Mutating a nanobody against an RloB domain protein

The target is an RloB domain-containing protein from Fusobacterium, and the sequence used may be a single domain of it: MKYLQIIVLCEGESDAIYLDIIFKMLKEKNPDINFKFTSIPIKGKTNFRDEKYIDKVEKTKLKFQGESQVLYVVDTDDVDTSKEDLELLEKITEHVKKQDWHFVFFNRDIEEVLNKKADRKKKMKEARSYTEKKFYEVDKNNLKVRDYLIRGTSNLFSVISEEIEMKI

The binder is a 120-residue nanobody with this starting sequence: QVQLQESGGGLVQAGGSLRLSCAASGSISSIIAMGWYRQAPGKQRELVAHSVSSGTTLYADSVKGRFTISRDNAKNTVYLQMNSLKPEDTAVYYCNALIIDSRPRLLLYWGQGTQVTVSS

Predicted complex (target, then binder):
Amino acid sequence: MKYLQIIVLCEGESDAIYLDIIFKMLKEKNPDINFKFTSIPIKGKTNFRDEKYIDKVEKTKLKFQGESQVLYVVDTDDVDTSKEDLELLEKITEHVKKQDWHFVFFNRDIEEVLNKKADRKKKMKEARSYTEKKFYEVDKNNLKVRDYLIRGTSNLFSVISEEIEMKI
Amino acid sequence: QVQLQESGGGLVQAGGSLRLSCAASGSISSIIAMGWYRQAPGKQRELVAHSVSSGTTLYADSVKGRFTISRDNAKNTVYLQMNSLKPEDTAVYYCNALIIDSRPRLLLYWGQGTQVTVSS
């Protein structure tokens, strides 16, 4: 029996709800792994460097008697048309590399990939109503992006299978 | 491991032209974006131009109409054609690239920089 903690830094509480559903399903597909999912929502995307999040990750690692893997989950937003969004993504990428964390993106945001018809003005309501059934309707090839950032895609499943070596 | 190598910098008179090149080499699966930043003495590094794999190009307002970014995807190389150069363009120019390497990871790489000096 392998013990594994997945620590996810994400942009908000609604993102954490979607990710909890996905990792609950992944736990079912990996019965030989006893794992814990822990989310750390970041208050404000520009606050990614705040040392309290690094401290929180380290304290979370110390509380768990097993291996911890850290995923930084980011929406790409308008990186293809906005200088500001491109520069922010570059800075986040450098920070994640410095911390030796896994980089996970959702292009343009998590709702576009997982819950395309969601009302973006009601993000928490939409996230709370999301189910494993709705997730099974998502084309899983959109989560296995290898080559470049494509709208409506993510590298989540590439990271999980190739870097963390969990069944997807 | 990925390395970026800039070339083409130098000293030029105001009104002149230079062409910068940046070649990426190493363990590359794909290149998401390549671009140019510059840093003048005592100033923060600033975006000059970027080329995203979707075909979109982005320019700083101060260089629009004078600078042109282009890519040769077969050579993993980005170019910056700089025309109508002004003394205010004097800076170290840095290439960067958002690259998916062979493991695969999305990482940002920087070149070592090439000096451009525009004399009046």

The site on the target includes a helix face bearing Leu86, Glu90, Thr93 and Glu94, loops around Asp80 and Arg146, a strand carrying Phe103, and a helical patch at Glu162. Numbering runs sequentially along each chain, not by an antibody scheme. All structures and binding changes here are computed, not measured in the laboratory. Each mutant is compared with the parent sequence, the best design up to that point.

Carrying Leu108→Tyr in CDR3, the binder is predicted to bind far worse than the parent sequence. Leucine rests against the target's Glu90 and Glu94, whereas the tyrosine mutant cannot be placed reliably on the target. The ring may be too bulky for this helix face. Leu108 stays.

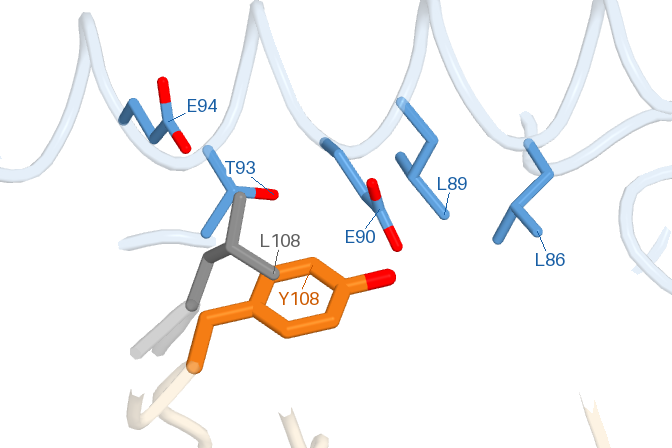
Leu108→Tyr beside the target's Glu90 and Glu94, with the old side chain gray, the new one orange and target residues blue. The close-ups each come from a single predicted structure, whose polar contacts are dashed; the text goes by what most predictions agree on, which may be fewer bonds.

Grafting Ser30→Asn onto CDR1 leaves the predicted grip essentially unchanged. Both small polar residues touch the target's Asp147 and hydrogen-bond to its backbone. Asparagine also reaches Tyr148, to no evident benefit, so serine is kept.

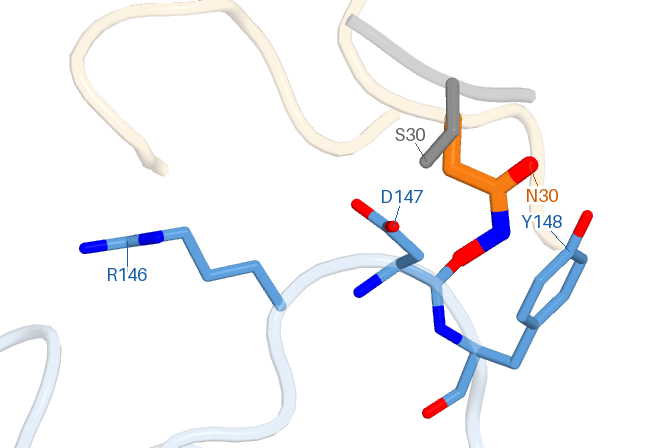
Ser30→Asn beside the target's Arg146, Asp147 and Tyr148.

Ile100→Pro, applied to CDR3, yields a looser binder in the prediction. Both residues meet the target's Arg146 and Asp147, and the loop even gains contacts with the target's Asn155 and Glu163, so the contacts do not explain the loss. Proline's constrained backbone may suit this position poorly, and the mutation is dropped.

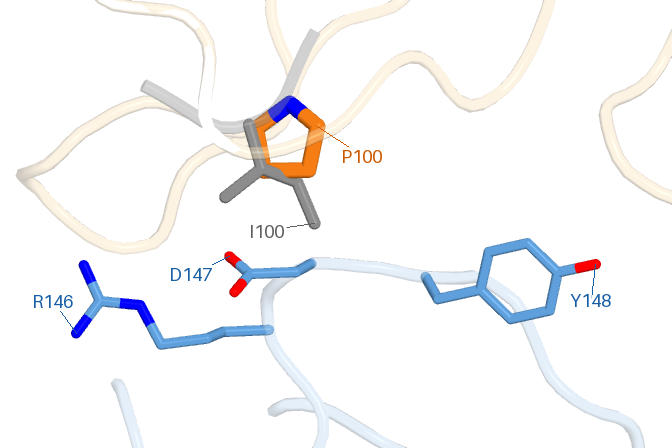
Ile100→Pro beside the target's Arg146, Asp147 and Tyr148.

With Leu106→Ile in CDR3, the binder is expected to bind like the parent sequence. Isoleucine preserves the hydrophobic contact with the target's Phe103 and adds Phe105, but binder Ser30 loses its hold on the target's Asp147. Gains and losses may cancel, and leucine remains.

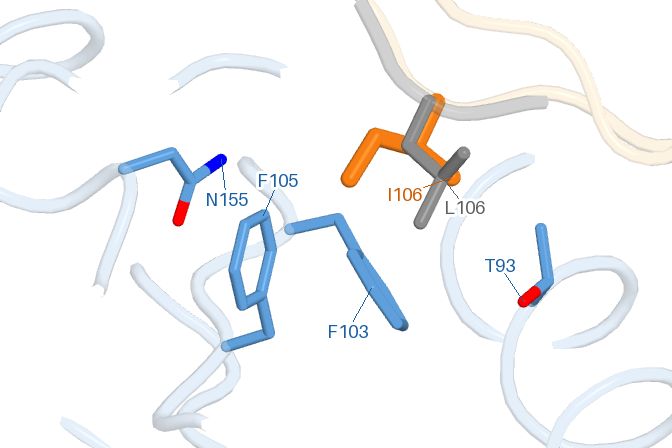
Leu106→Ile near the target's Phe103 and Phe105.

Introducing Pro104→Gly into CDR3 improves the modelled grip. Proline lies against the target's Glu162, while glycine instead makes a backbone hydrogen bond to Asn155. Binder Ile100 now reaches the target's Phe105, and binder Arg105 the target's Glu163. Glycine's flexibility probably lets the loop settle more closely, and this mutant becomes the parent sequence.

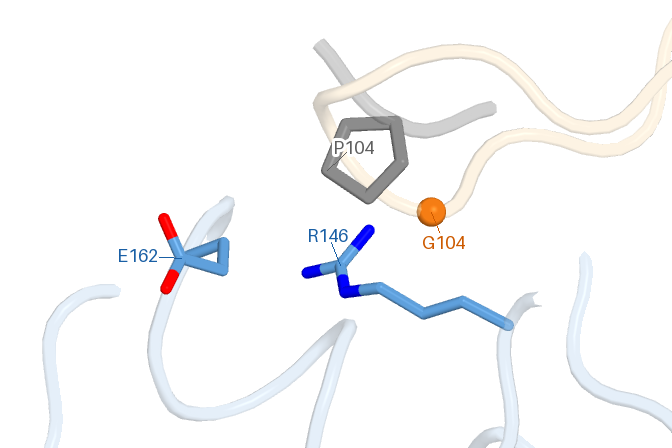
Pro104→Gly near the target's Arg146 and Glu162.

Ile100→Leu, applied to this new parent, yields a tighter predicted binder. Leucine keeps the contacts with the target's Phe105 and Arg146 and adds Val145, although binder Leu107 leaves the target's Lys97. Branching farther from the backbone may help it fill this largely hydrophobic recess. The mutation is carried forward.

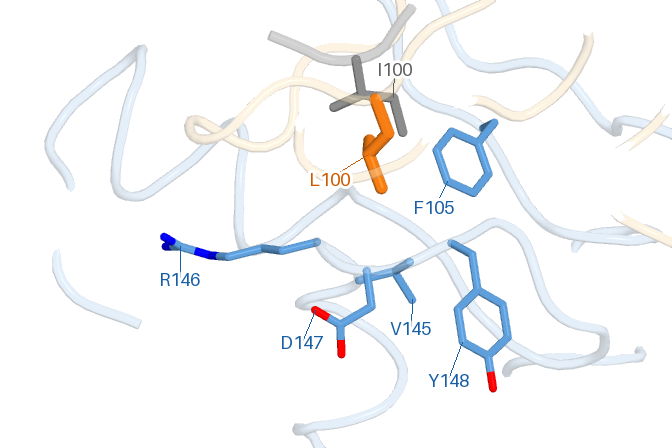
Ile100→Leu among the target's Phe105, Val145 and Arg146.

Carrying Leu58→His in CDR2, the binder is computed to bind better than the parent sequence. Both side chains lie against the target's Lys83, and the only added contact is between binder Leu98 and the target's Thr93. A polar ring may suit the charged surroundings, though the contacts leave the cause unclear. His58 joins the parent sequence.

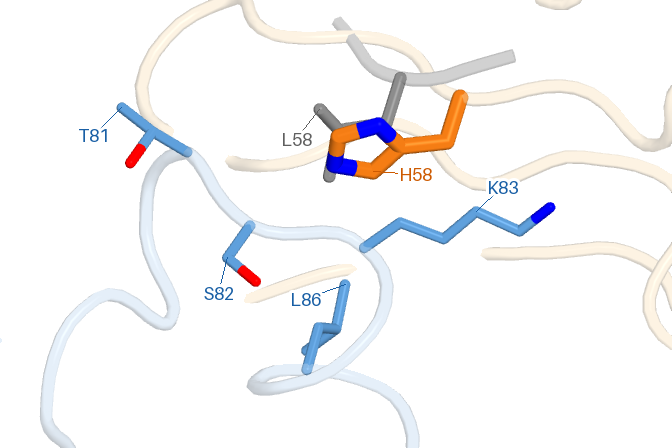
Leu58→His near the target's Thr81, Ser82 and Lys83.

Grafting Tyr109→Val onto CDR3 makes no appreciable difference to the predicted grip. Neither residue contacts the target consistently, which probably explains why the ring is dispensable. Tyrosine is retained.

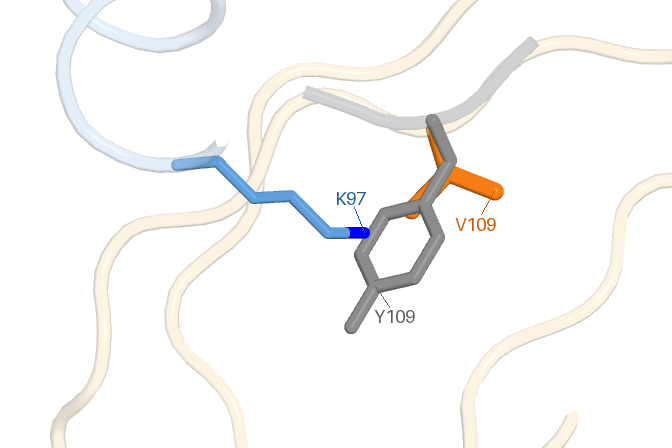
Tyr109→Val with the target's Lys97.

Ser29→Phe, applied to CDR1, yields a binder modelled as equivalent to the parent sequence. Serine's hydrogen bond to the target's Arg146 backbone gives way to ring contacts with Val145 and Arg146. Binder Ser54 and Leu106 also lose contacts, with the target's Asp80 and Phe105 respectively. The exchange appears even, and serine stays.

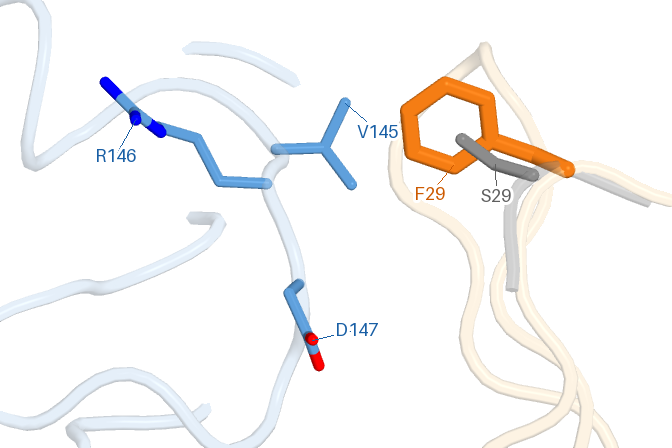
Ser29→Phe beside the target's Val145 and Arg146.

With Gly104→Thr in CDR3, the binder is predicted to bind worse than the parent sequence. Threonine keeps the backbone hydrogen bond to the target's Asn155 and adds contacts with Arg146 and Ser158, so that bond alone cannot account for glycine's advantage. Like proline, threonine restricts the backbone, suggesting that conformational freedom matters more here than extra contact. Glycine is kept.

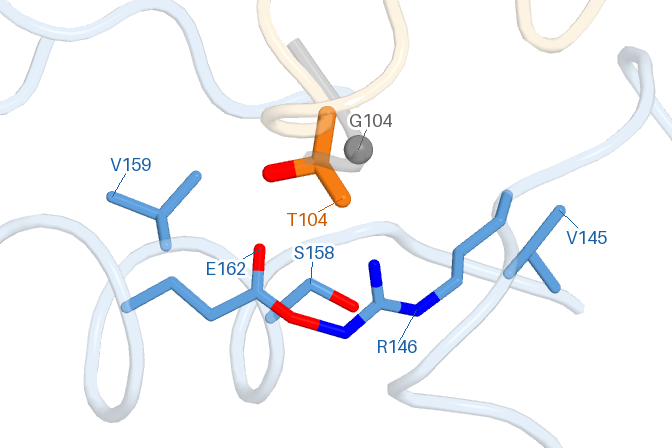
Gly104→Thr near the target's Arg146, Ser158 and Glu162.

Introducing Arg105→Thr into CDR3 loosens the computed grip. Arginine lies along the target's Glu163, which threonine only grazes, and binder Arg103 loses its salt bridge to the target's Glu162. New contacts with the target's Asp147 and Tyr148 do not compensate. This acidic patch seems to favor a long, positively charged partner, and Arg105 remains.

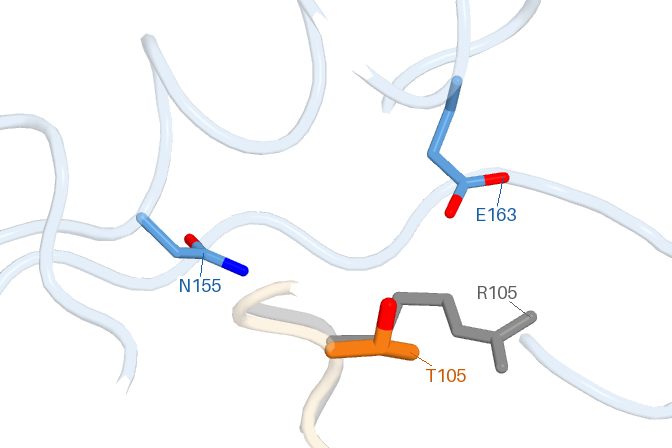
Arg105→Thr near the target's Asn155 and Glu163.

Leu98→Phe, applied to CDR3, yields a looser binder in the model. Leucine sits against the target's Leu89 and Thr93, and phenylalanine extends to Leu86 and Glu90 as well. The larger ring may crowd the helix near Glu90, which hydrogen-bonds to binder Tyr37, His50 and Asn96. Touching more residues need not mean fitting better, and the mutation is discarded.

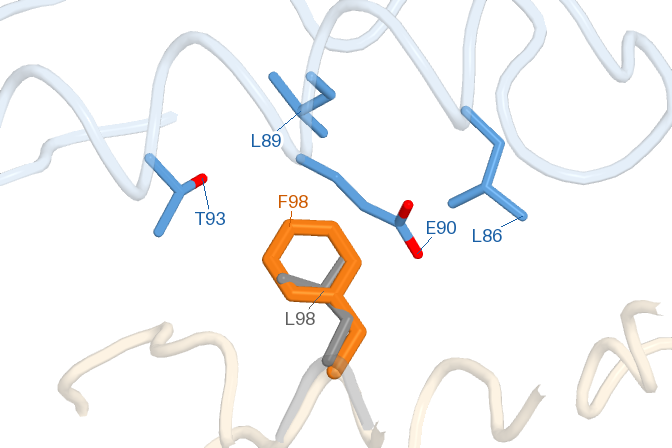
Leu98→Phe against the target's Leu86, Leu89, Glu90 and Thr93.

Carrying Thr56→Arg in CDR2, the binder is expected to bind much like the parent sequence. Threonine hydrogen-bonds to the backbone of the target's Asp80, whereas arginine forms a salt bridge with that residue and touches Thr81. Binder Ser54 also shifts its hydrogen bond from the backbone to the side chain of the target's Asp80. One polar arrangement seems to substitute for another, and threonine stays.

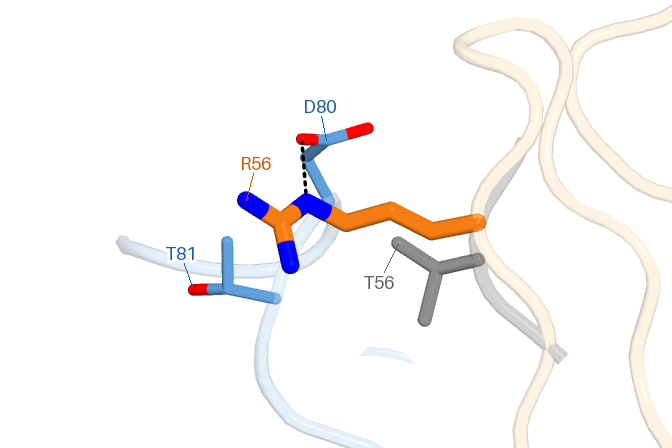
Thr56→Arg beside the target's Asp80 and Thr81.

Grafting Ser53→Ile onto CDR2 leaves the predicted grip about where it was. Serine touches the target's Tyr148, while isoleucine finds no lasting partner, suggesting that this contact contributes little. The parent sequence keeps serine.

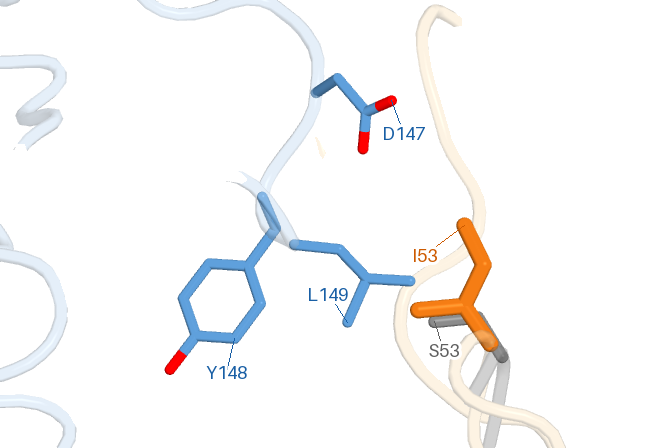
Ser53→Ile near the target's Asp147, Tyr148 and Leu149.

Ser102→Thr, applied to CDR3, yields a binder of similar predicted strength. Both residues hydrogen-bond to the target's Arg146 through their own backbone, so an added methyl group plausibly matters little. The mutation is not adopted.

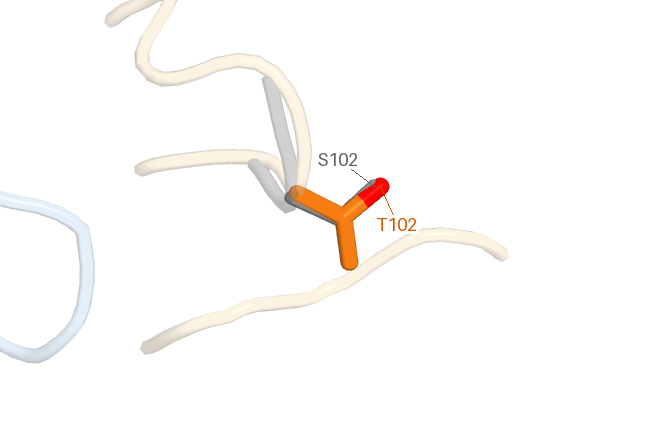
Ser102→Thr, with no target residue close enough to be drawn.

With Ile32→Arg in CDR1, the binder is predicted to bind far worse than the parent sequence. Isoleucine makes a hydrophobic contact with the target's Leu149. Arginine abandons it, touching Val79 and Tyr148 and forming a salt bridge with Asp80. That ion pair probably cannot repay the lost packing and the cost of partly burying a charge. Ile32 is kept.

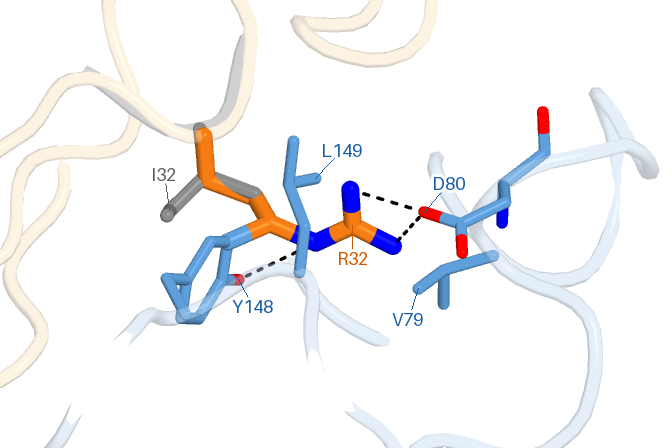
Ile32→Arg among the target's Val79, Asp80, Tyr148 and Leu149.

Introducing Leu106→Gln into CDR3 greatly loosens the modelled grip. Leucine nestles against the target's Phe103 and Phe105, but the mutant docks differently, with glutamine hydrogen-bonding to the target's Lys61. Since isoleucine was tolerated here and a polar amide is not, this aromatic patch appears to need a hydrophobic partner. Leucine stays.

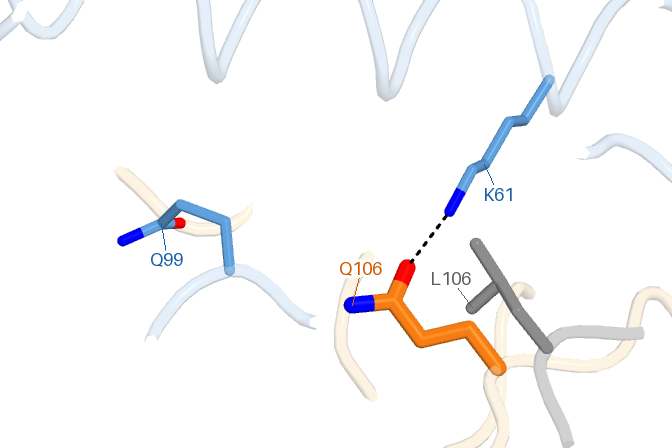
Leu106→Gln near the target's Lys61 and Gln99, with the old binder laid onto the new pose.

The best design therefore combines Pro104→Gly, Ile100→Leu and Leu58→His. It is predicted to bind far better than the starting nanobody, with a confidently modelled interface, and its sequence is: QVQLQESGGGLVQAGGSLRLSCAASGSISSIIAMGWYRQAPGKQRELVAHSVSSGTTHYADSVKGRFTISRDNAKNTVYLQMNSLKPEDTAVYYCNALILDSRGRLLLYWGQGTQVTVSS

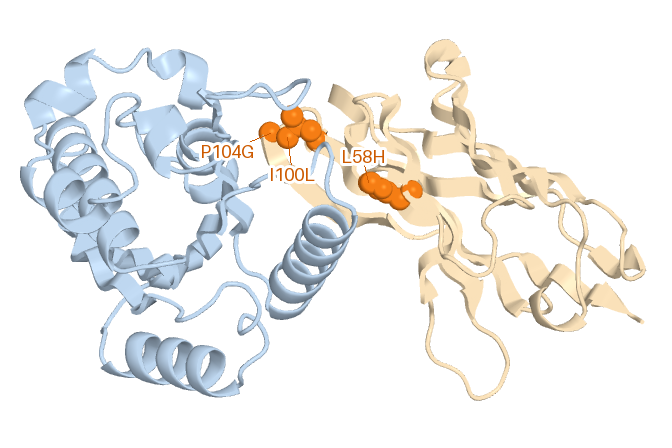
The final complex, with the target pale blue, the binder pale orange and the side chains that differ from the start as orange spheres.

Against this target, the predictions favor aliphatic side chains of moderate size at the main packing positions. Binder Ile32 meets the target's Leu149, Leu98 and Leu108 lie along the helix around Glu90, Leu100 fits beside the target's Phe105 and Val145, and Leu106 covers the target's Phe103 and Phe105. They also favor a flexible glycine at binder position 104, arginine at 105 facing the acidic Glu162 and Glu163 patch, and histidine at 58 beside the target's Lys83. Polar anchors complete the modelled interface, with binder Tyr37, His50 and Asn96 bonding to the target's Glu90, Trp110 to Glu94 and Arg103 to the acidic patch, although none of these was mutated.

Binder positions 29, 30, 53, 56, 102 and 109 tolerate the substitutions tried without predicted gain. The changes the predictions disfavor are aromatic bulk at 98 or 108, a charge at 32, a polar amide at 106, proline at 100, proline or threonine at 104, and a short neutral side chain at 105.